Student: The target is a bacterial PABS domain-containing protein.

Target sequence: MRWLSYILPYVIYKKRSAYNRDIRVIHERGVYKLLVNGSRQSGEYIKTLWQHALGEFHIIPSPDIKRILVLGVAGGTVIHLLHAMYPDAVIDGVDIDPEMLEIGKKYFFLDSVTGLTLTLRDAKDYVRESIQKKQAWDMIVVDLYVGASIPAFVGEEQFLHDLKKILSPGGIVLVNYLREFEYEKLSTYVFEKLYKVFRRVQDTEIYCNRFFFCANG

Starting minibinder: MTKEEAIKEALEELLAMNEDYLNADDDERDEYADAFEAITDKIADEFGEEYEEVFEALEEALEELLA

The predicted pose of the binder on its target:
Amino acid sequence: MRWLSYILPYVIYKKRSAYNRDIRVIHERGVYKLLVNGSRQSGEYIKTLWQHALGEFHIIPSPDIKRILVLGVAGGTVIHLLHAMYPDAVIDGVDIDPEMLEIGKKYFFLDSVTGLTLTLRDAKDYVRESIQKKQAWDMIVVDLYVGASIPAFVGEEQFLHDLKKILSPGGIVLVNYLREFEYEKLSTYVFEKLYKVFRRVQDTEIYCNRFFFCANG
Amino acid sequence: MTKEEAIKEALEELLAMNEDYLNADDDERDEYADAFEAITDKIADEFGEEYEEVFEALEEALEELLA
């Protein structure tokens, strides 16, 4: 079984969902790789992006990070990184696509992450409901994609204010955004909006991505 | 051609692509999954087999070669 993946990559899971026209899990050299609408959503490339951002923002292990919210689960890469960094933290992962949650459990070992809860929900609705329930997180990760694009609401002032409302004192928000083509202007606009909402905002760029760090303290 | 002969021929075809695959860049490497699927689908269609049965037969043939 595992030997063929060292000869050529092969598709082990292929499906269309209501939210993504082409979802594939590829087994390659003993490792699973997620492609969504032709875009890589897991593996060493995605890990490199997040490790760059975490490093540049000086995100370090801390006992003060006890609750983490991840909006957008996909292949679970950032969930695994944060679980390794904060092994005692509770992590809440949210994705609108039931296929993404199934794939994360089955192929990316999210079932083995202690303290992880995965919820099938629209991210905007989840955040608004969390405000009503007076929930708060020490770290919020926004990792929302529709194929190779980012939903427009991610940069909308109301959504950003809603994130602030569910942020614990001293909490931080990390946003995975894009920087090329239409996102050259959009990422600048989002950066300006973040400054209206959060006391401290930093950014870093790597390849096609622009990451934001946001805090009130 | 028997199923066993077809599996062996397909395995040879897969092995023949290995060097080009290893030398390909990351984007090109993903395309080799399409080539793999084409080979397995051809056998599945020819012999009225499920994809999984063809896959397991290829894996068994490779294991025998490596033994």

Tutor: Every structure here, and every verdict on whether a mutation helps or harms binding, is computed rather than measured.

Student: What happens when the binder takes A to T at position 33, F to K at position 36 and E to Q at position 63?

Tutor: It is much less likely to bind, by the model, and has no reliable placement. On binder helix 2, A33 originally rests against target P9 and Y10, and F36 against L4 and Y10. Binder E63 touches target W3. Lysine's charge probably suits that nonpolar patch poorly, though its effect isn't isolated.

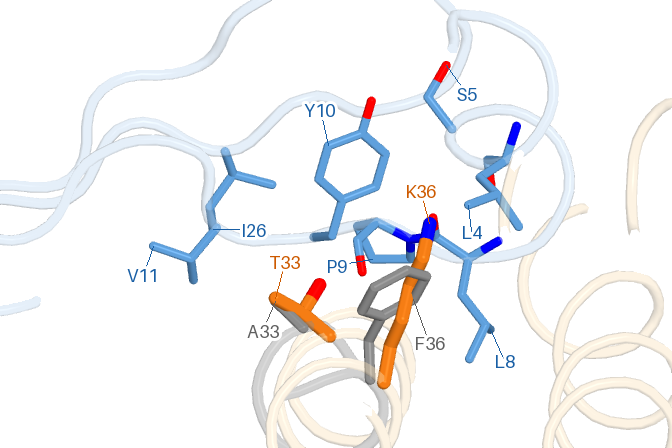
F to K at position 36 and A to T at position 33 are overlaid on the earlier pose, old side chains gray, new orange, and target residues including L4, P9 and Y10 blue. In every panel, a dashed line is a polar contact in that particular model; some don't hold up in repeat predictions, and the text doesn't count them.

Student: And L to V at position 15, E to A at position 37 and F to N at position 55?

Tutor: Predicted binding becomes far less likely. Binder L15 normally meets target I7, E37 pairs with target K14, and F55 covers target M1, L4 and Y10. Losing nonpolar bulk, charge or both could explain why no dependable pose emerges.

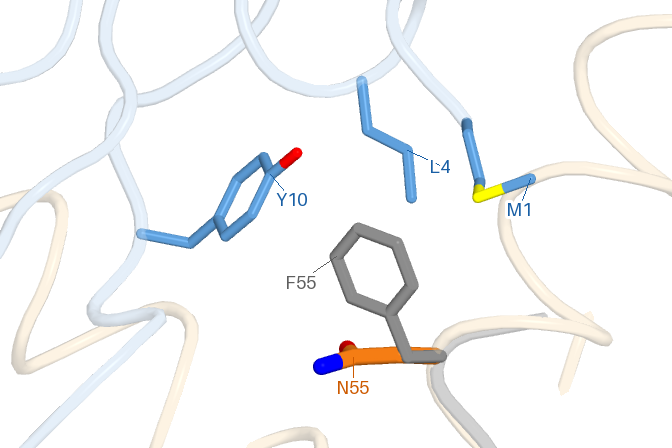
F to N at position 55 is overlaid near target M1, L4 and Y10.

Student: What about Y to V at position 32 alone?

Tutor: The model finds it much less likely to bind and cannot place it confidently. Binder Y32 lies against target loop residues L8 and P9, and valine is probably too short to replace the ring.

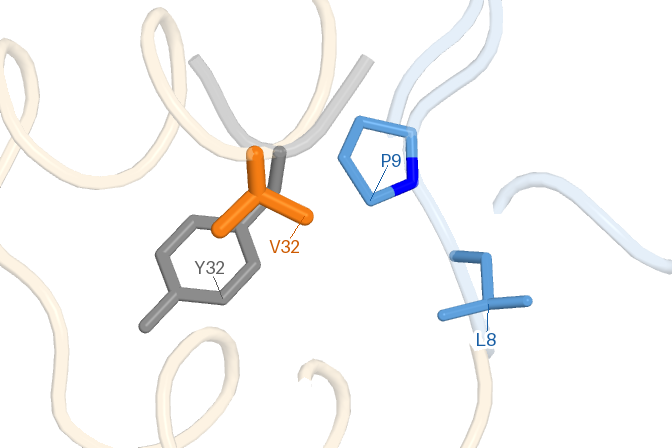
Y to V at position 32 appears beside target L8 and P9.

Student: How about L to R at position 11, L to Q at position 15 and Y to W at position 51?

Tutor: Binding is far less likely in the prediction, with no settled pose. Binder L11 and Y51 only graze the target, while L15 contacts target I7. Polar replacements for two helix 1 leucines might disturb the binder's own packing.

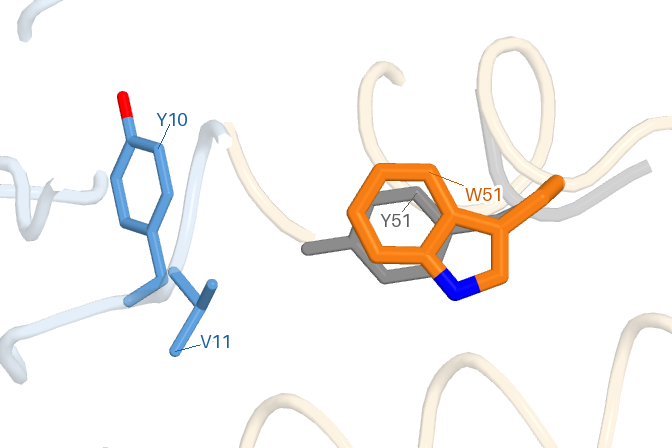
Y to W at position 51 is overlaid near target Y10 and V11.

Student: And R to Y at position 29?

Tutor: That makes it much less likely to bind, by the model. Binder R29 only brushes target P9 and E28, and the variant's placement is uncertain, so contacts don't explain so large a drop.

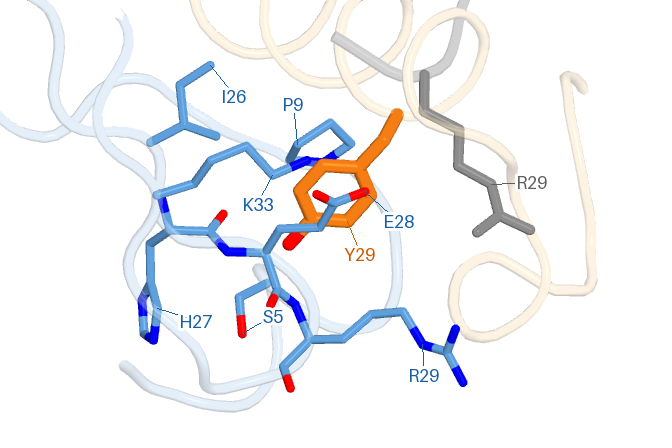
R to Y at position 29 is overlaid near target P9 and E28.

Student: What follows from N to Q at position 18, Y to D at position 21 and L to I at position 62?

Tutor: A design far less likely to bind, with no convincing modelled pose. Binder N18 ordinarily hydrogen-bonds to target I7's backbone, and L62 touches target W3 and L4. Binder Y21 spans target L8, P9, E28 and R29, hydrogen-bonding to E28. Aspartate there might repel E28, but any of the three could contribute.

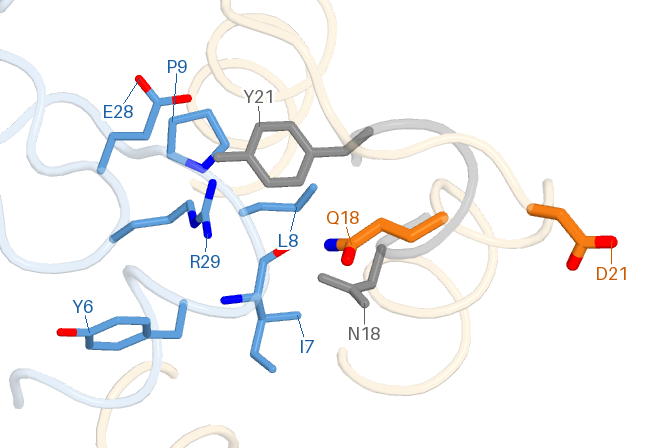
Y to D at position 21 and N to Q at position 18 are overlaid near target I7, L8 and E28.

Student: And L to Q at position 14, Y to F at position 21 and L to M at position 62?

Tutor: Again the model rates binding much less likely, leaving the pose unresolved. Phenylalanine lacks the hydroxyl that bonds to target E28. Glutamine adds polarity near target L4, I7 and L8, and methionine alters the shape facing W3 and L4. Their effects can't be separated.

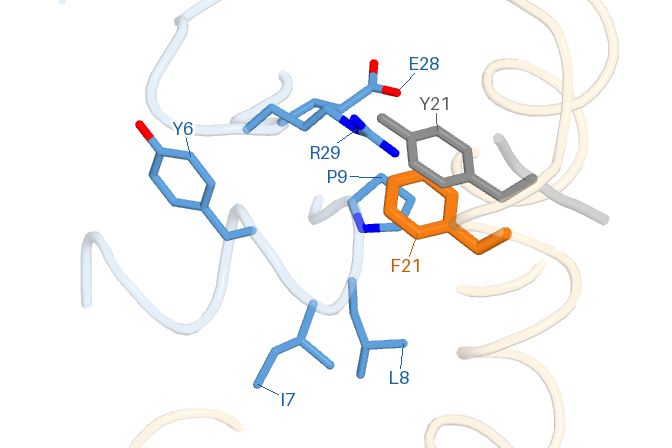
Y to F at position 21 appears with target L8, P9 and E28.

Student: What of D to E at position 27, D to R at position 30 and E to N at position 59?

Tutor: This variant is predicted to be far less likely to bind and lacks a trustworthy pose. Both original aspartates form salt bridges with target R40, and binder D30 also with target K33, so arginine may be repelled. Binder E59, which hydrogen-bonds to the target backbone from M1 to L4, is replaced too.

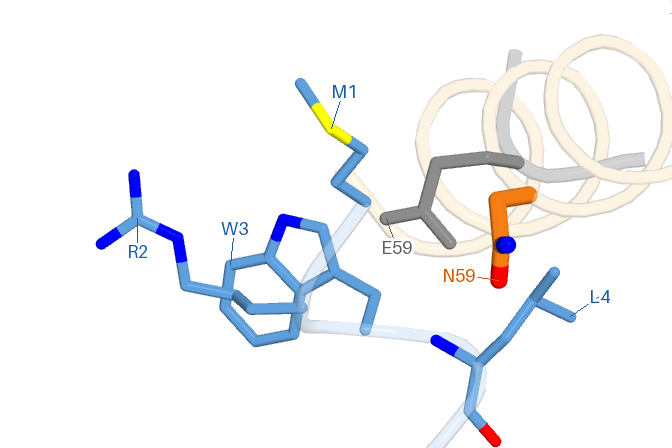
E to N at position 59 is overlaid near target M1 through L4.

Student: And M to E at position 17, D to Q at position 26 and E to V at position 59?

Tutor: Much less likely to bind, says the model, which finds no clear placement. The mutations remove a nonpolar partner for target L8, a charge paired with target R40 and a side chain bonding to the target backbone. Any might matter.

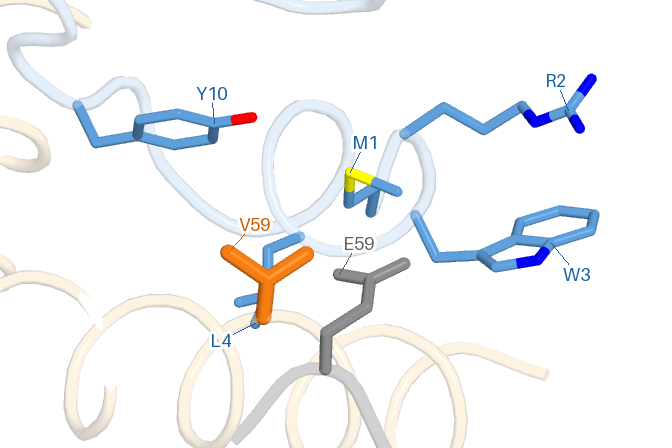
E to V at position 59 is overlaid near target R2, W3 and L4.

Student: What does D to L at position 34 do?

Tutor: It makes the binder more likely to bind, by the model, and this becomes the working design. The helix 2 residue trades a salt bridge with target R24 for packing against it, plausibly along arginine's hydrocarbon stretch. Binder N18 and Y21 gain packing against target I7, although binder L66 leaves target W3.

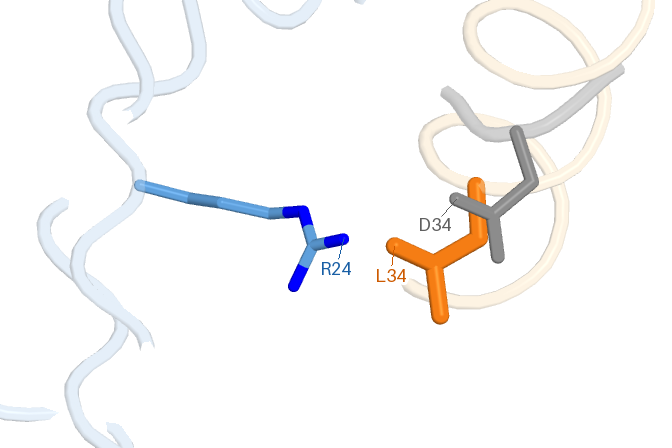
D to L at position 34 appears beside target R24.

Student: With L34 carried forward, what about E to D at position 37?

Tutor: Predicted binding is far less likely. Both acids touch target V11 and form salt bridges with K14 and R24, so local contacts don't explain it. Helix 1 contacts rearrange, with binder L14, L15 and M17 losing target I7 or L8, which may contribute.

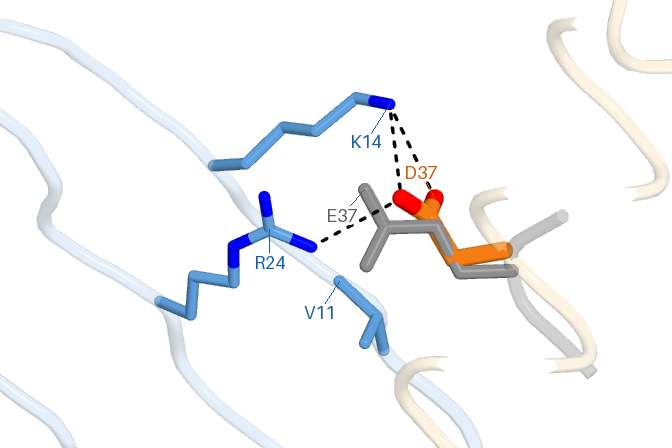
E to D at position 37 appears with target V11, K14 and R24.

Student: And E to A at position 59?

Tutor: By the model, it is much less likely to bind than the working design, with no reliable pose. Alanine cannot make binder E59's hydrogen bonds to the backbone of target W3 and L4, and presumably nothing in this variant compensates.

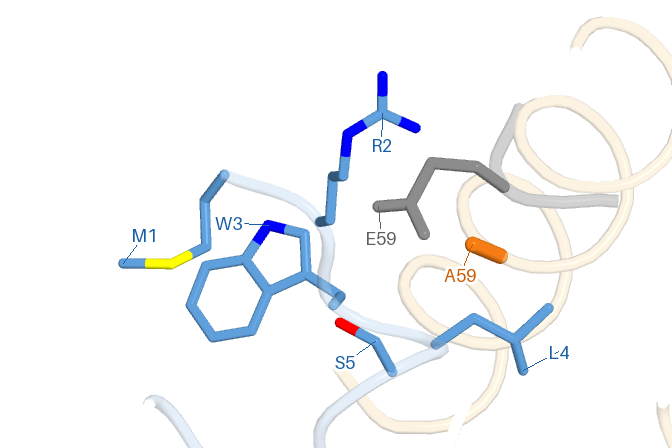
E to A at position 59 is overlaid near target R2, W3 and L4.

Student: What about E to R at position 46?

Tutor: The model considers binding less likely. Neither residue holds a consistent target contact from this helix 2 site. The effect may be indirect, as binder Y21, Y51 and L58 lose packing against target R29, Y10 and L4, respectively.

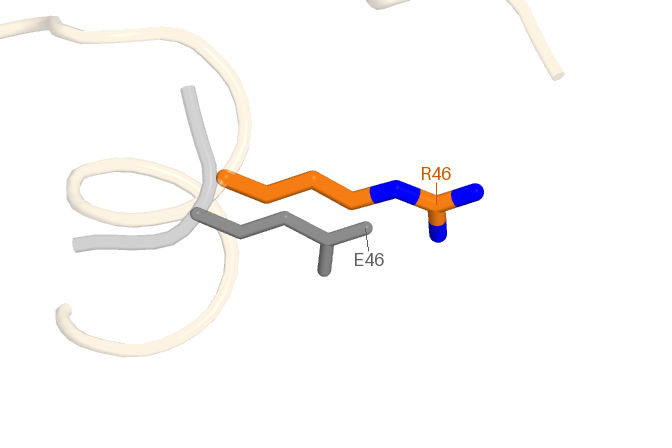
E to R at position 46 has no target residue close enough to draw.

Student: And R to Q at position 29, D to Y at position 41 and L to N at position 62?

Tutor: Together they make binding far less likely in the model, and the pose uncertain. Binder R29 has little contact to lose, but D41 pairs with target K14, and L62 sits against target W3 and L4. Losing that charge or nonpolar surface could be costly.

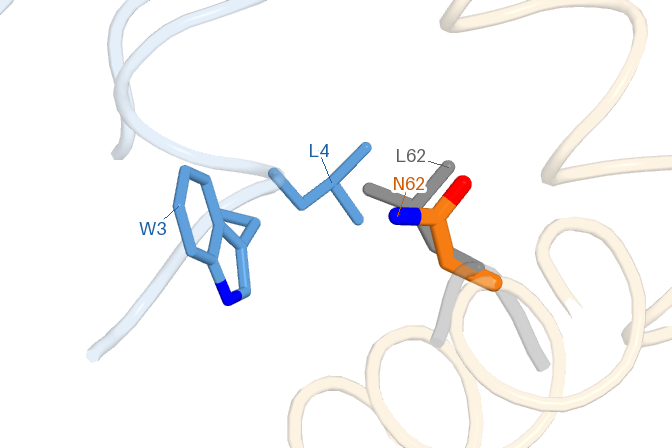
L to N at position 62 is overlaid near target W3 and L4.

Student: How about Y to L at position 21, F to A at position 55 and E to Q at position 59?

Tutor: That design is computed to be much less likely to bind, and its pose shifts. Binder L21 keeps target L8 and P9 but loses E28. Binder A55 merely skims target V11, and Q59 meets target Y10 instead of bonding to the backbone. Removing two rings may loosen the fit.

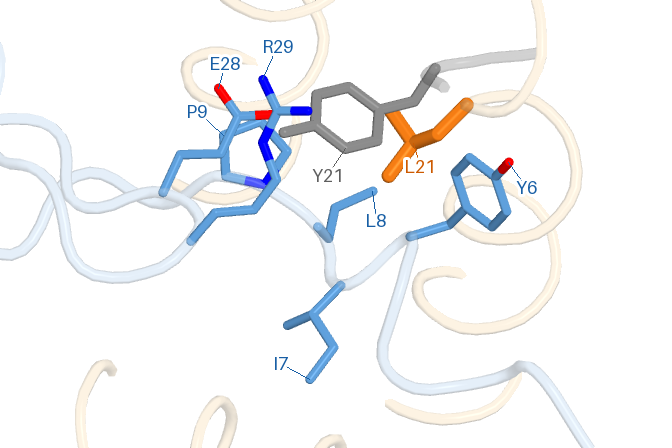
Y to L at position 21 appears with target Y6, L8, P9 and E28.

Student: And E to D at position 56?

Tutor: It comes out less likely to bind, by the model. Neither acid steadily touches the target from this helix 3 site. Binder Y21, Y51 and L58 again lose packing, but the cause is unclear.

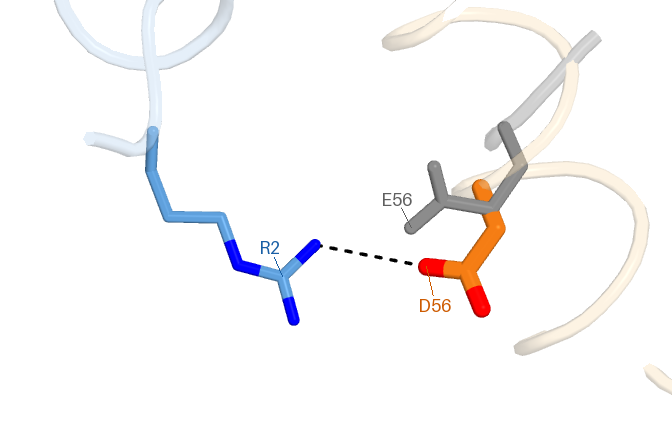
E to D at position 56 appears near target R2.

Student: What about a trial with N to R at position 18, E to D at position 37 and E to A at position 59?

Tutor: The combination is more likely to bind, by the model, and becomes the working design. Binder R18 keeps the bond to target I7's backbone and adds packing against L8. Binder D37 retains both salt bridges, and A59 touches target L4. Binder E63 now bonds to the backbone of target W3 and L4, perhaps taking over from E59. Since D37 and A59 each fare badly alone, context seems decisive, but no trial isolates R18.

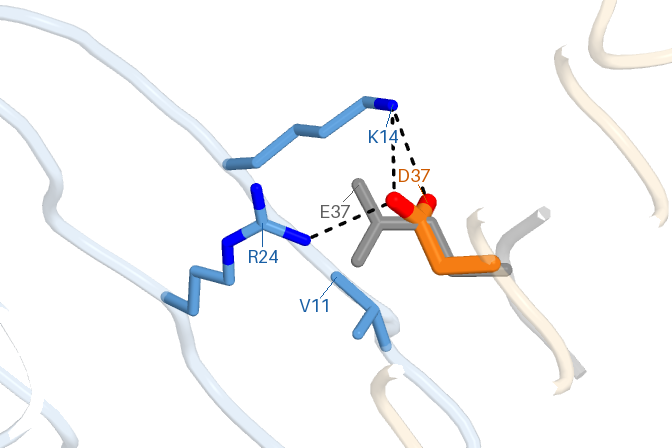
E to D at position 37 is shown among target V11, K14 and R24.

Student: Which design is best overall?

Tutor: This one, carrying R18, L34, D37 and A59. By the model, it is far more likely to bind than the start, and its predicted interface is confident.

Final sequence: MTKEEAIKEALEELLAMREDYLNADDDERDEYALAFDAITDKIADEFGEEYEEVFEALAEALEELLA

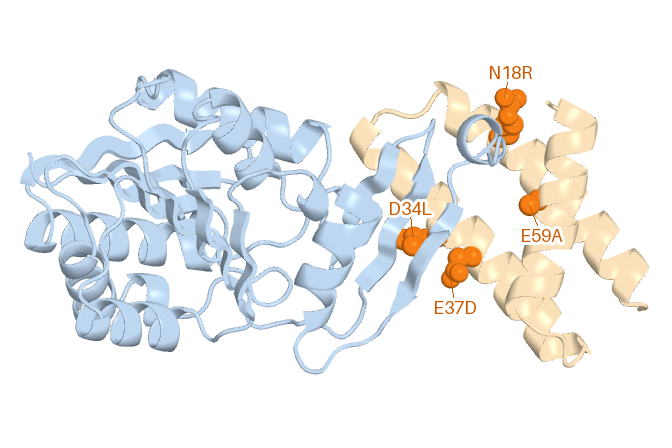
The whole complex shows the target in pale blue, the binder in pale orange and the mutated side chains as orange spheres.

Student: So what does this target want from a binder?

Tutor: The predictions favor nonpolar cover for target L4 and I7 through Y10, supplied by rings at binder positions 21, 32, 36 and 55 and leucine at 62. They also favor hydrogen bonds to that stretch's backbone, from binder position 18 and a helix 3 glutamate at 59 or 63.

Along binder helix 2, they favor acids at 26, 30, 37 and 41 facing target R40, K33, R24 and K14, with leucine at 34 against target R24. Many of these preferences rest on contacts and grouped mutations, so they remain inferences.

The predictions argue against shrinking the rings, making nonpolar contacts polar, putting tyrosine at binder position 29, or removing the backbone-bonding glutamate without a substitute. They also favor judging mutations in combination, since one that hurts alone can belong to a better design.